Scientist: How does a small helical protein hold on to a surface where a few hydrophobic side chains lie among many charged ones? That is the problem at this site on DNA polymerase subunit beta from Selenomonas.

The target sequence, possibly one domain of the protein, is: MKKFDRRLESIRPDLNNFIGMLKDIYGTALKRVILFGSYARGDEHEGSDIYILLLLDMTEEEIRAKRSRLSEARFELDKTEPLLDIQPVTVSLSRFLHWKDIHPFYRNVVKEGVSLYEAA

The starting minibinder, 91 residues long, is: MTDEEALEKLIKLSAQQAEVVKKLEDMINKLDFDKEKFKKVIDDFFRIQYKMVDLIDDYDSLEGFQPLVKASKDYFRPLLRKFYELKEENQ

Folding the sequences together gives this model.
Amino acid sequence: MKKFDRRLESIRPDLNNFIGMLKDIYGTALKRVILFGSYARGDEHEGSDIYILLLLDMTEEEIRAKRSRLSEARFELDKTEPLLDIQPVTVSLSRFLHWKDIHPFYRNVVKEGVSLYEAA
Amino acid sequence: MTDEEALEKLIKLSAQQAEVVKKLEDMINKLDFDKEKFKKVIDDFFRIQYKMVDLIDDYDSLEGFQPLVKASKDYFRPLLRKFYELKEENQ
């Protein structure tokens, strides 16, 4: 049965710090942050990317308008933790809810994802 | 800006980033652990990285370059790891 991969716990402070930056960017529109990929499954290795899905209660145009602010936050993280490779994927909440039971990618996120943040 | 101008900018950014990578390689070869030089290398590499990412996102004609931009970061990180290891060995 599964391992309690200590890698996730070792990076959790960095993830929480980055989520703080995301809350500054998106405010109340940031509804959930979901870890997926190897870190969510527990089969990551030292060089694995860390994938997080950002569920945003925003239109696609509004998400695009915030793109450079997201890049700045990623830049700040890479300056302080350059060996850590966090890969955010932005998705509008409406698109996620529409496709979550149909599209293979979103179904997999629902099945294997680990919630790191959820707005009230 | 036109698609042609955007491609030209992407090529220039890529060339500038290659120069930054060579600087880190040179620092590794010379065991040069100067703190300010290293901070500038980190700052320049990732600043250029995210300029390229944003540029590709703004121009559909550049979508095919996304893997090359990621490959640059994947090449850079092992060099960073080596730099840190050498610095630790020489302190």

Colleague: It has to cover the nonpolar groups while leaving the charges with partners or water. Here the binder's second helix lies mainly along a target helix, and its third faces mostly loops. Plausible as they may be, all the structures and binding effects we discuss are computed, not measured.

Scientist: Each mutation is made in the binder, on the running best, which for now is the starting design. True or false: Phe46Trp is predicted to bind less tightly.

Colleague: True, far less tightly. Phe46, on the second helix, rests against the target's Phe75, Asp78 and Pro82. With tryptophan, no reliable binding arrangement emerges, possibly because the larger ring does not fit there.

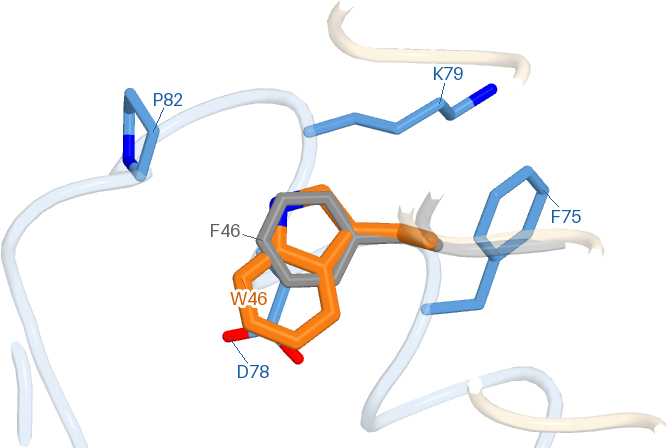
Phe46Trp, with the old side chain in gray, the new one in orange, and target residues Phe75, Asp78, Lys79 and Pro82 in blue. Only one of the repeated predictions is pictured each time, with dashes for its possible hydrogen bonds; only those that persist from model to model count as bonds in the text.

Scientist: Which way does predicted binding move with Asp54Tyr?

Colleague: Downward. This second-helix aspartate hydrogen-bonds to target Ser71. Tyrosine lies against that serine and bonds to the target's Ser68 backbone instead. Salt bridges appear elsewhere, but binder Arg77 loses its hydrogen bond to the target's Pro82 backbone, so the exchange seems unfavorable overall.

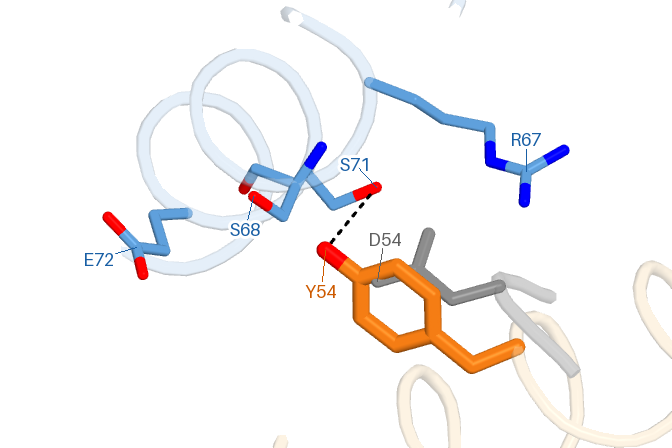
Asp54Tyr beside target Arg67, Ser68, Ser71 and Glu72.

Scientist: Does Tyr84Val reduce modelled binding?

Colleague: No, it holds, and the running best stays. Tyr84, on the third helix, leans on target Leu83, which valine hardly reaches. Binder Arg77 and Arg81 also lose contact with that leucine. Either this packing matters little, or a new salt bridge from binder Asp57 to target Arg67 compensates.

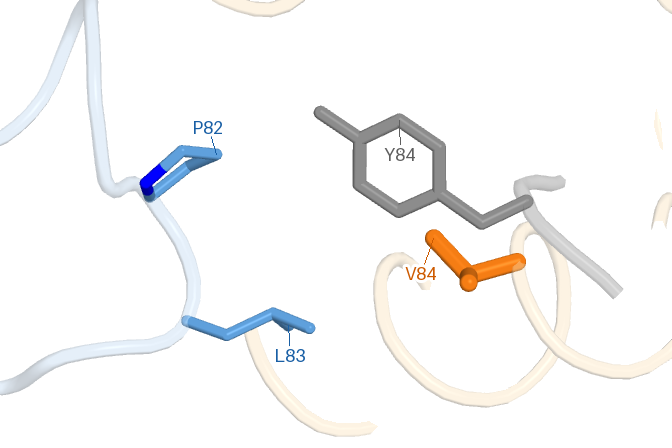
Tyr84Val near target Pro82 and Leu83.

Scientist: True or false: Lys73Trp weakens predicted binding.

Colleague: True, and severely. The third-helix lysine pairs with target Asp85 while sitting near the like charge of target Arg74. The tryptophan variant cannot be placed on the target with confidence. A bulky ring may be hard to accommodate among those charges.

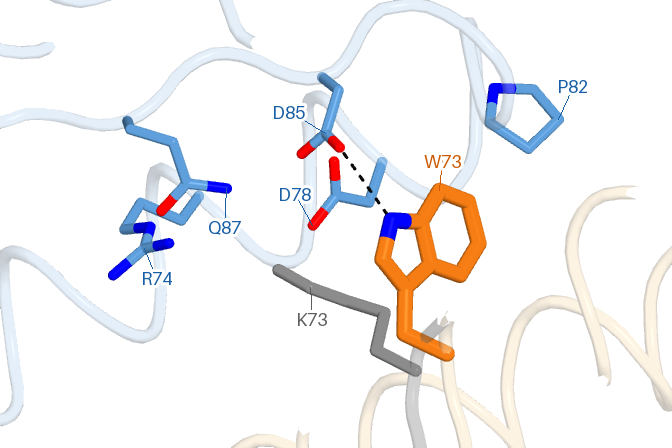
Lys73Trp with target Arg74, Asp78, Pro82, Asp85 and Gln87.

Scientist: For Asp43Tyr, what is the direction of any change?

Colleague: Upward: predicted binding improves, and this becomes the running best. The second-helix aspartate only grazes target Phe75 and Lys79, whereas tyrosine settles against both. Its ring probably extends the nonpolar contact, since both a phenyl group and the hydrocarbon stem of a lysine make good partners for it.

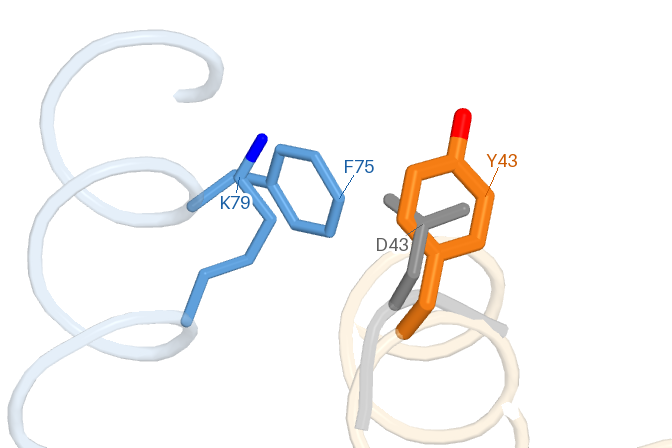
Asp43Tyr beside target Phe75 and Lys79.

Scientist: With Tyr43 carried forward, does Leu80Tyr reduce binding?

Colleague: Yes, the predicted drop is large. Both side chains reach from the third helix to target Pro82 and Leu83. With tyrosine, however, binder Ile42 and Tyr84 lose their contacts with that pair, and binder Asp58 loses its salt bridge to target Arg67. The ring may push the partners out of alignment.

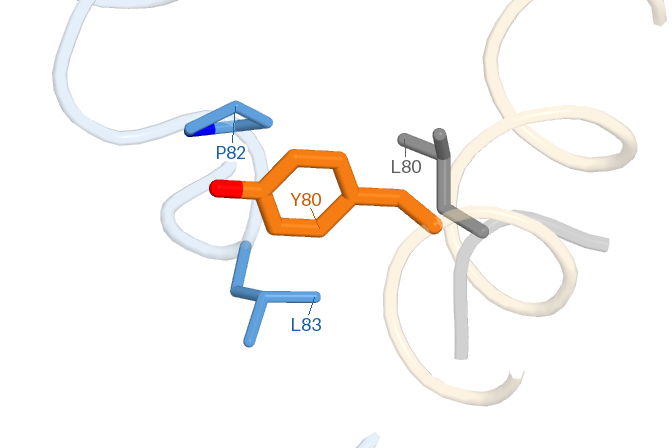
Leu80Tyr next to target Pro82 and Leu83.

Scientist: True or false: the Asp60Pro variant binds less tightly than the running best.

Colleague: False; computed binding is roughly equal, and the mutation is not kept. Neither residue has a lasting contact with the target. The position lies early in the third helix, where proline is often tolerated.

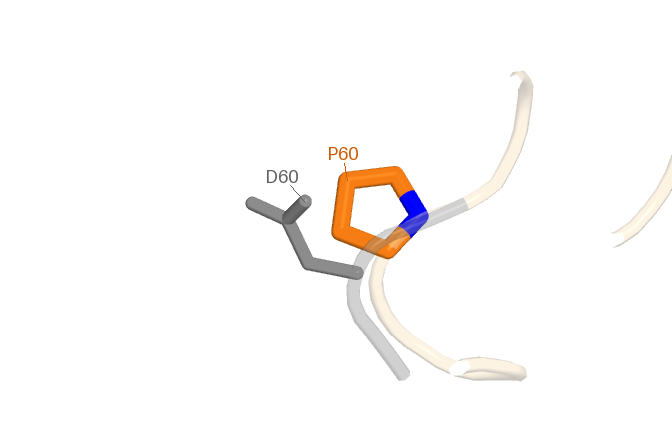
Asp60Pro, with no target residue close enough to draw.

Scientist: Where does Tyr50Asn take predicted binding?

Colleague: Sharply downward. Tyr50, on the second helix, lies across target Ser71, Arg74, Phe75 and Asp78, and hydrogen-bonds to that aspartate. Asparagine keeps only the serine contact. It appears too short to replace either the ring's broad surface or the hydroxyl at its tip.

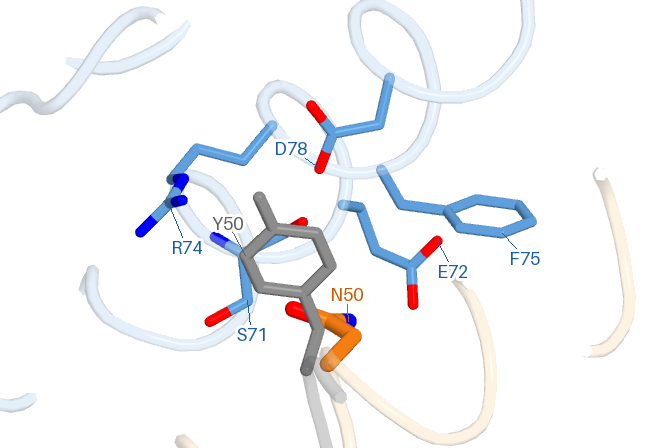
Tyr50Asn with target Ser71, Glu72, Arg74, Phe75 and Asp78.

Scientist: Does Asp58Pro reduce binding?

Colleague: Yes, greatly, in the prediction. At the end of the second helix, Asp58 forms a salt bridge with target Arg67. Proline touches target Arg64 instead, and binder Tyr43 parts from target Lys79. Both the lost charge and proline's constraint on the backbone could contribute.

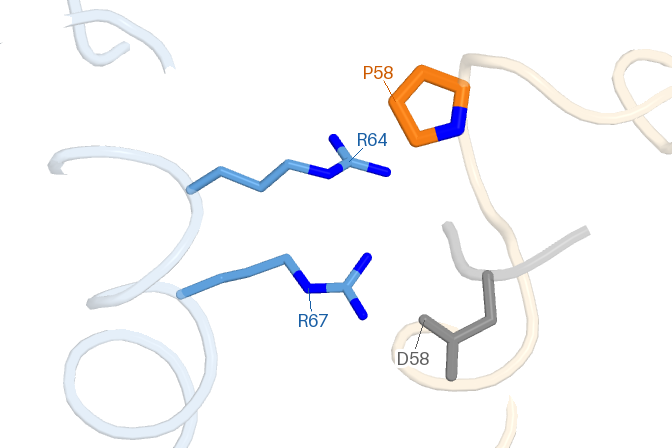
Asp58Pro near target Arg64 and Arg67, with the old binder laid onto the new pose.

Scientist: True or false: Leu80Phe is expected to loosen binding.

Colleague: True, by a wide margin. Leucine's contact with target Pro82 and Leu83 gives way to a complex with no dependable placement. Phenylalanine lacks tyrosine's hydroxyl yet also fares badly, which points to ring size or shape as the trouble.

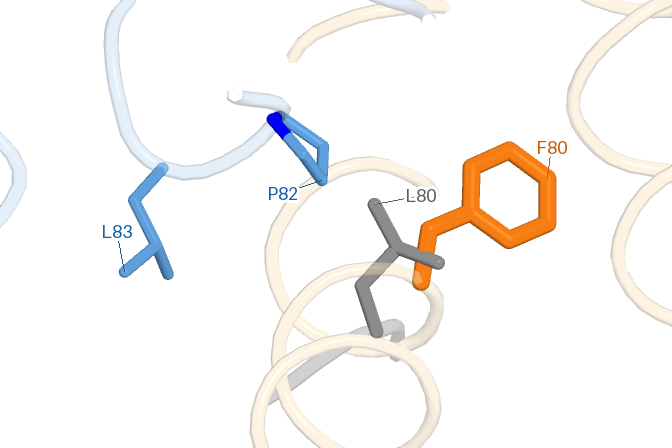
Leu80Phe beside target Pro82 and Leu83.

Scientist: In which direction, if any, does Leu31Gly shift binding?

Colleague: Upward: modelled binding improves, making this the running best. Position 31 is in a binder loop, and neither residue keeps contact with the target, so the contacts do not explain the gain. Glycine might let the loop turn more easily, but that is conjecture.

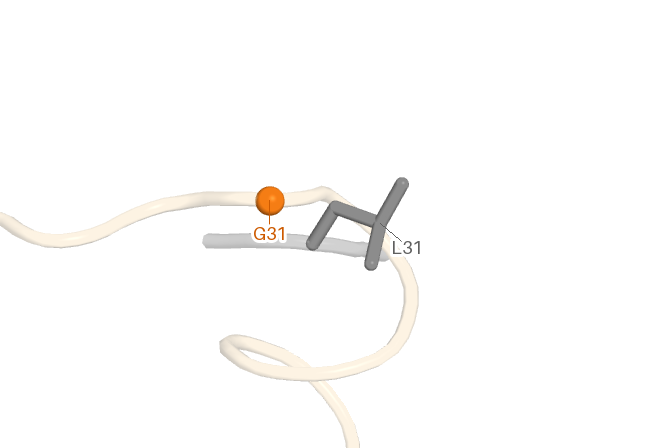
Leu31Gly, with no target residue near enough to show.

Scientist: With Gly31 and Tyr43 both in place, does Lys73Ser reduce binding?

Colleague: No, predicted binding holds, though lysine stays. Serine gives up both the attraction to target Asp85 and the repulsion from target Arg74, while binder Lys70 picks up a bridge to that aspartate. Lys73 thus looks dispensable, suggesting that tryptophan's problem is its bulk.

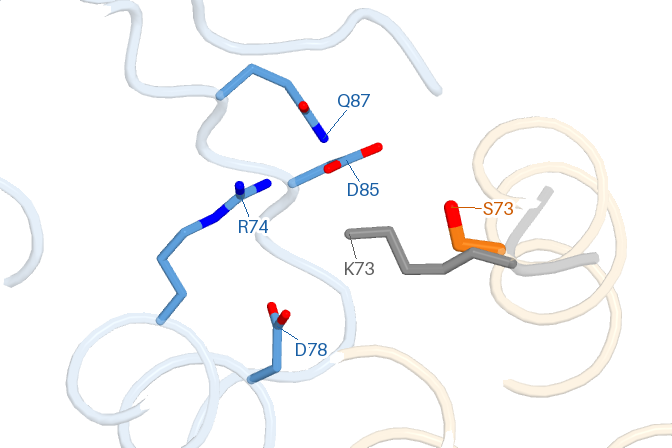
Lys73Ser with target Arg74, Asp78, Asp85 and Gln87.

Scientist: True or false: Asp60Pro weakens binding on this newer running best.

Colleague: False; the prediction is again about level. Position 60 still makes no consistent contact with the target as either residue, and aspartate is retained.

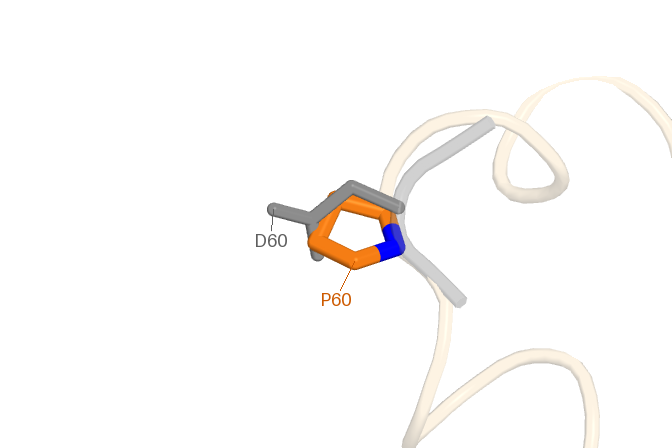
Asp60Pro, with no target residue within drawing range.

Scientist: Which way does binding go with Phe46Met?

Colleague: Downward: computed binding deteriorates. Methionine still meets target Phe75, Asp78 and Pro82, but binder Arg77 trades its bonds to target Asp78 and Pro82 for others to target Asp49 and Leu83. A flexible chain may fill this space less well than a flat ring.

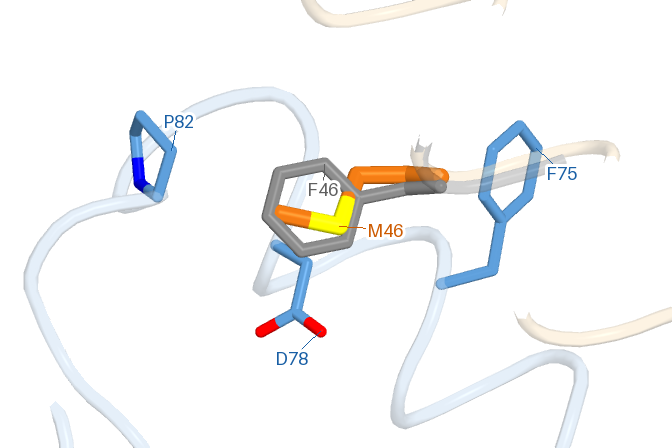
Phe46Met among target Phe75, Asp78 and Pro82.

Scientist: Does Leu80His reduce predicted binding?

Colleague: Yes, heavily. Histidine keeps target Pro82 but loses target Leu83, and binder Ile42 and Phe46 both come away from the proline. All three rings tried here fare poorly, so this loop seems to suit a branched aliphatic side chain.

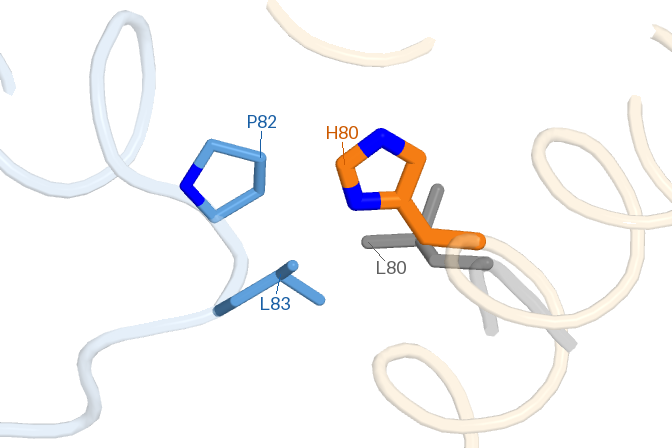
Leu80His near target Pro82 and Leu83.

Scientist: True or false: Phe46His binds less tightly than the running best.

Colleague: True; it is predicted to be much weaker. Where phenylalanine nestles among target Phe75, Asp78 and Pro82, histidine yields no trustworthy bound structure. A ring alone is apparently not enough, and this one may be too small and polar.

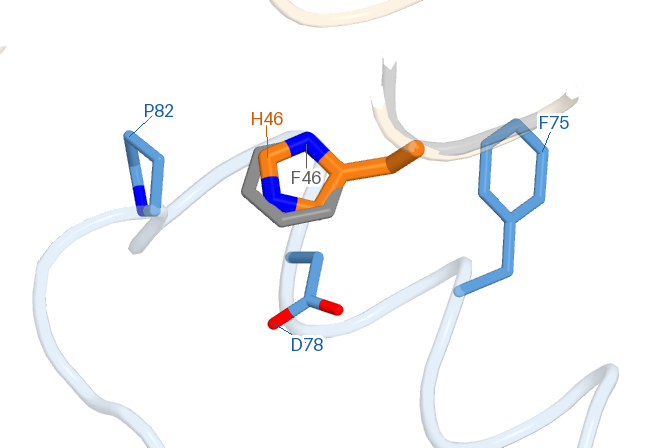
Phe46His beside target Phe75, Asp78 and Pro82.

Scientist: What direction does modelled binding take with Tyr50Lys?

Colleague: Downward. Lysine lies along target Ser71, Glu72 and Phe75, but loses tyrosine's contacts with target Arg74 and Asp78, including the hydrogen bond. Its long stem may replace part of the ring's packing, which would fit a milder loss than with asparagine.

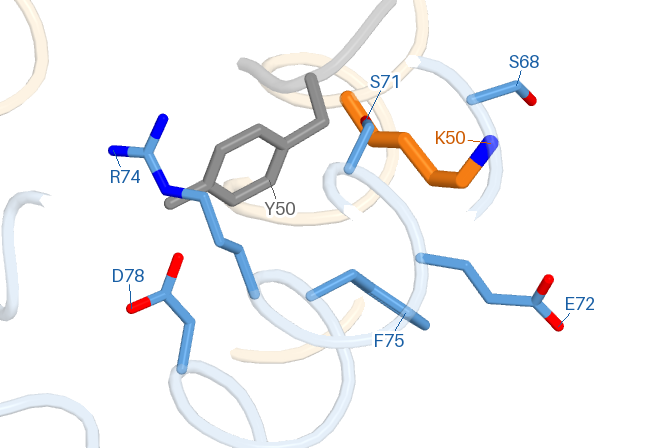
Tyr50Lys with target Ser68, Ser71, Glu72, Arg74, Phe75 and Asp78.

Scientist: Does Lys70Tyr reduce binding?

Colleague: Yes, the expected loss is large. Lys70, on the third helix, forms a salt bridge with Asp49 in a target loop. Tyrosine merely brushes target Arg74, so it seems to surrender a useful charge pair for almost no packing.

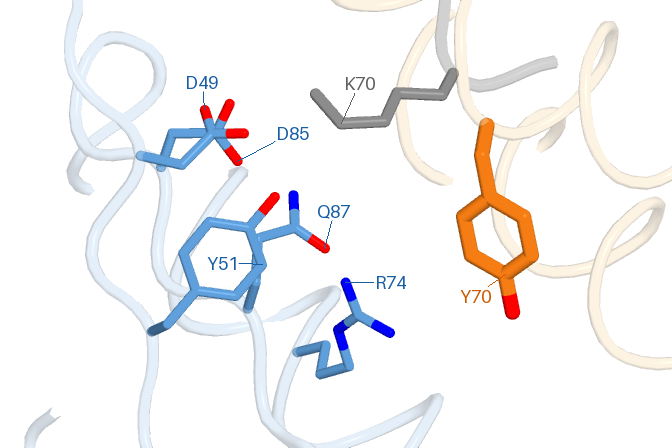
Lys70Tyr with target Asp49, Tyr51, Arg74, Asp85 and Gln87.

Scientist: True or false: Ile42Tyr lowers predicted affinity.

Colleague: False; it is about the same, and isoleucine stays. Both residues reach from the second helix to target Lys79 and Pro82, and tyrosine adds a hydrogen bond to that lysine's backbone. However, binder Tyr43 loses contact with target Phe75, which may cancel the gain.

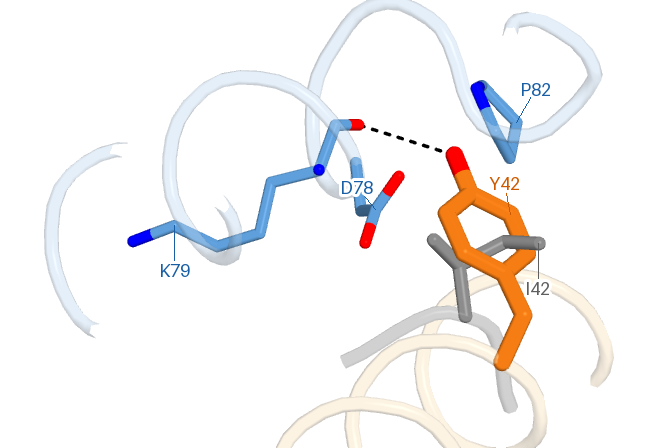
Ile42Tyr near target Asp78, Lys79 and Pro82.

Scientist: Which design comes out best overall?

Colleague: The one carrying Leu31Gly+Asp43Tyr, which is predicted to bind far better than the starting design.

Its sequence is: MTDEEALEKLIKLSAQQAEVVKKLEDMINKGDFDKEKFKKVIYDFFRIQYKMVDLIDDYDSLEGFQPLVKASKDYFRPLLRKFYELKEENQ

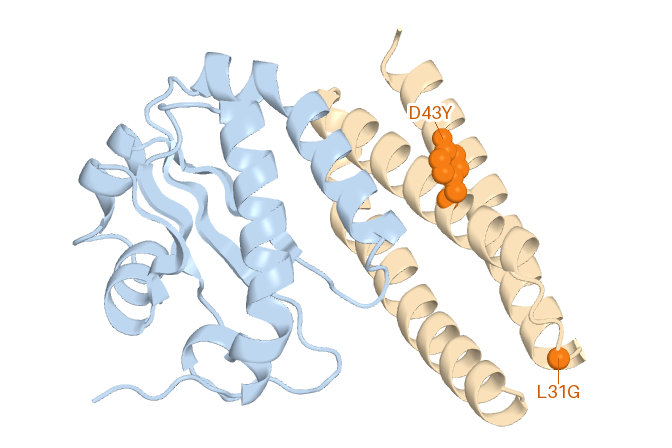
The whole final complex, with the target pale blue, the binder pale orange, and the changes at Gly31 and Tyr43 as orange spheres.

Scientist: So what does this target want from a binder?

Colleague: The predictions favor a closely fitted nonpolar center with paired charges around it. On the binder's second helix, that means Tyr43, Phe46 and Tyr50 gathered around target Phe75, with the last also hydrogen-bonding to target Asp78. On the third helix, it means the aliphatic Leu80 against target Pro82 and Leu83.

Around that center, they favor keeping binder Asp54 for target Ser71, binder Asp58 for target Arg67, and binder Lys70 for target Asp49. Binder Arg77 bridges target Asp78 and Asp85 and looks important, though no variant tests it directly. Glycine is favored at binder position 31, for reasons the interface does not reveal.

Binder positions 42, 60, 73 and 84 each accept a substitution without clear benefit. The predictions argue against rings at 80, tryptophan at 73, replacing Phe46 or Tyr50, and giving up the polar partnerships at 54, 58 and 70. An added aromatic ring helps only at 43, where the original side chain does little and nonpolar target surface lies within reach.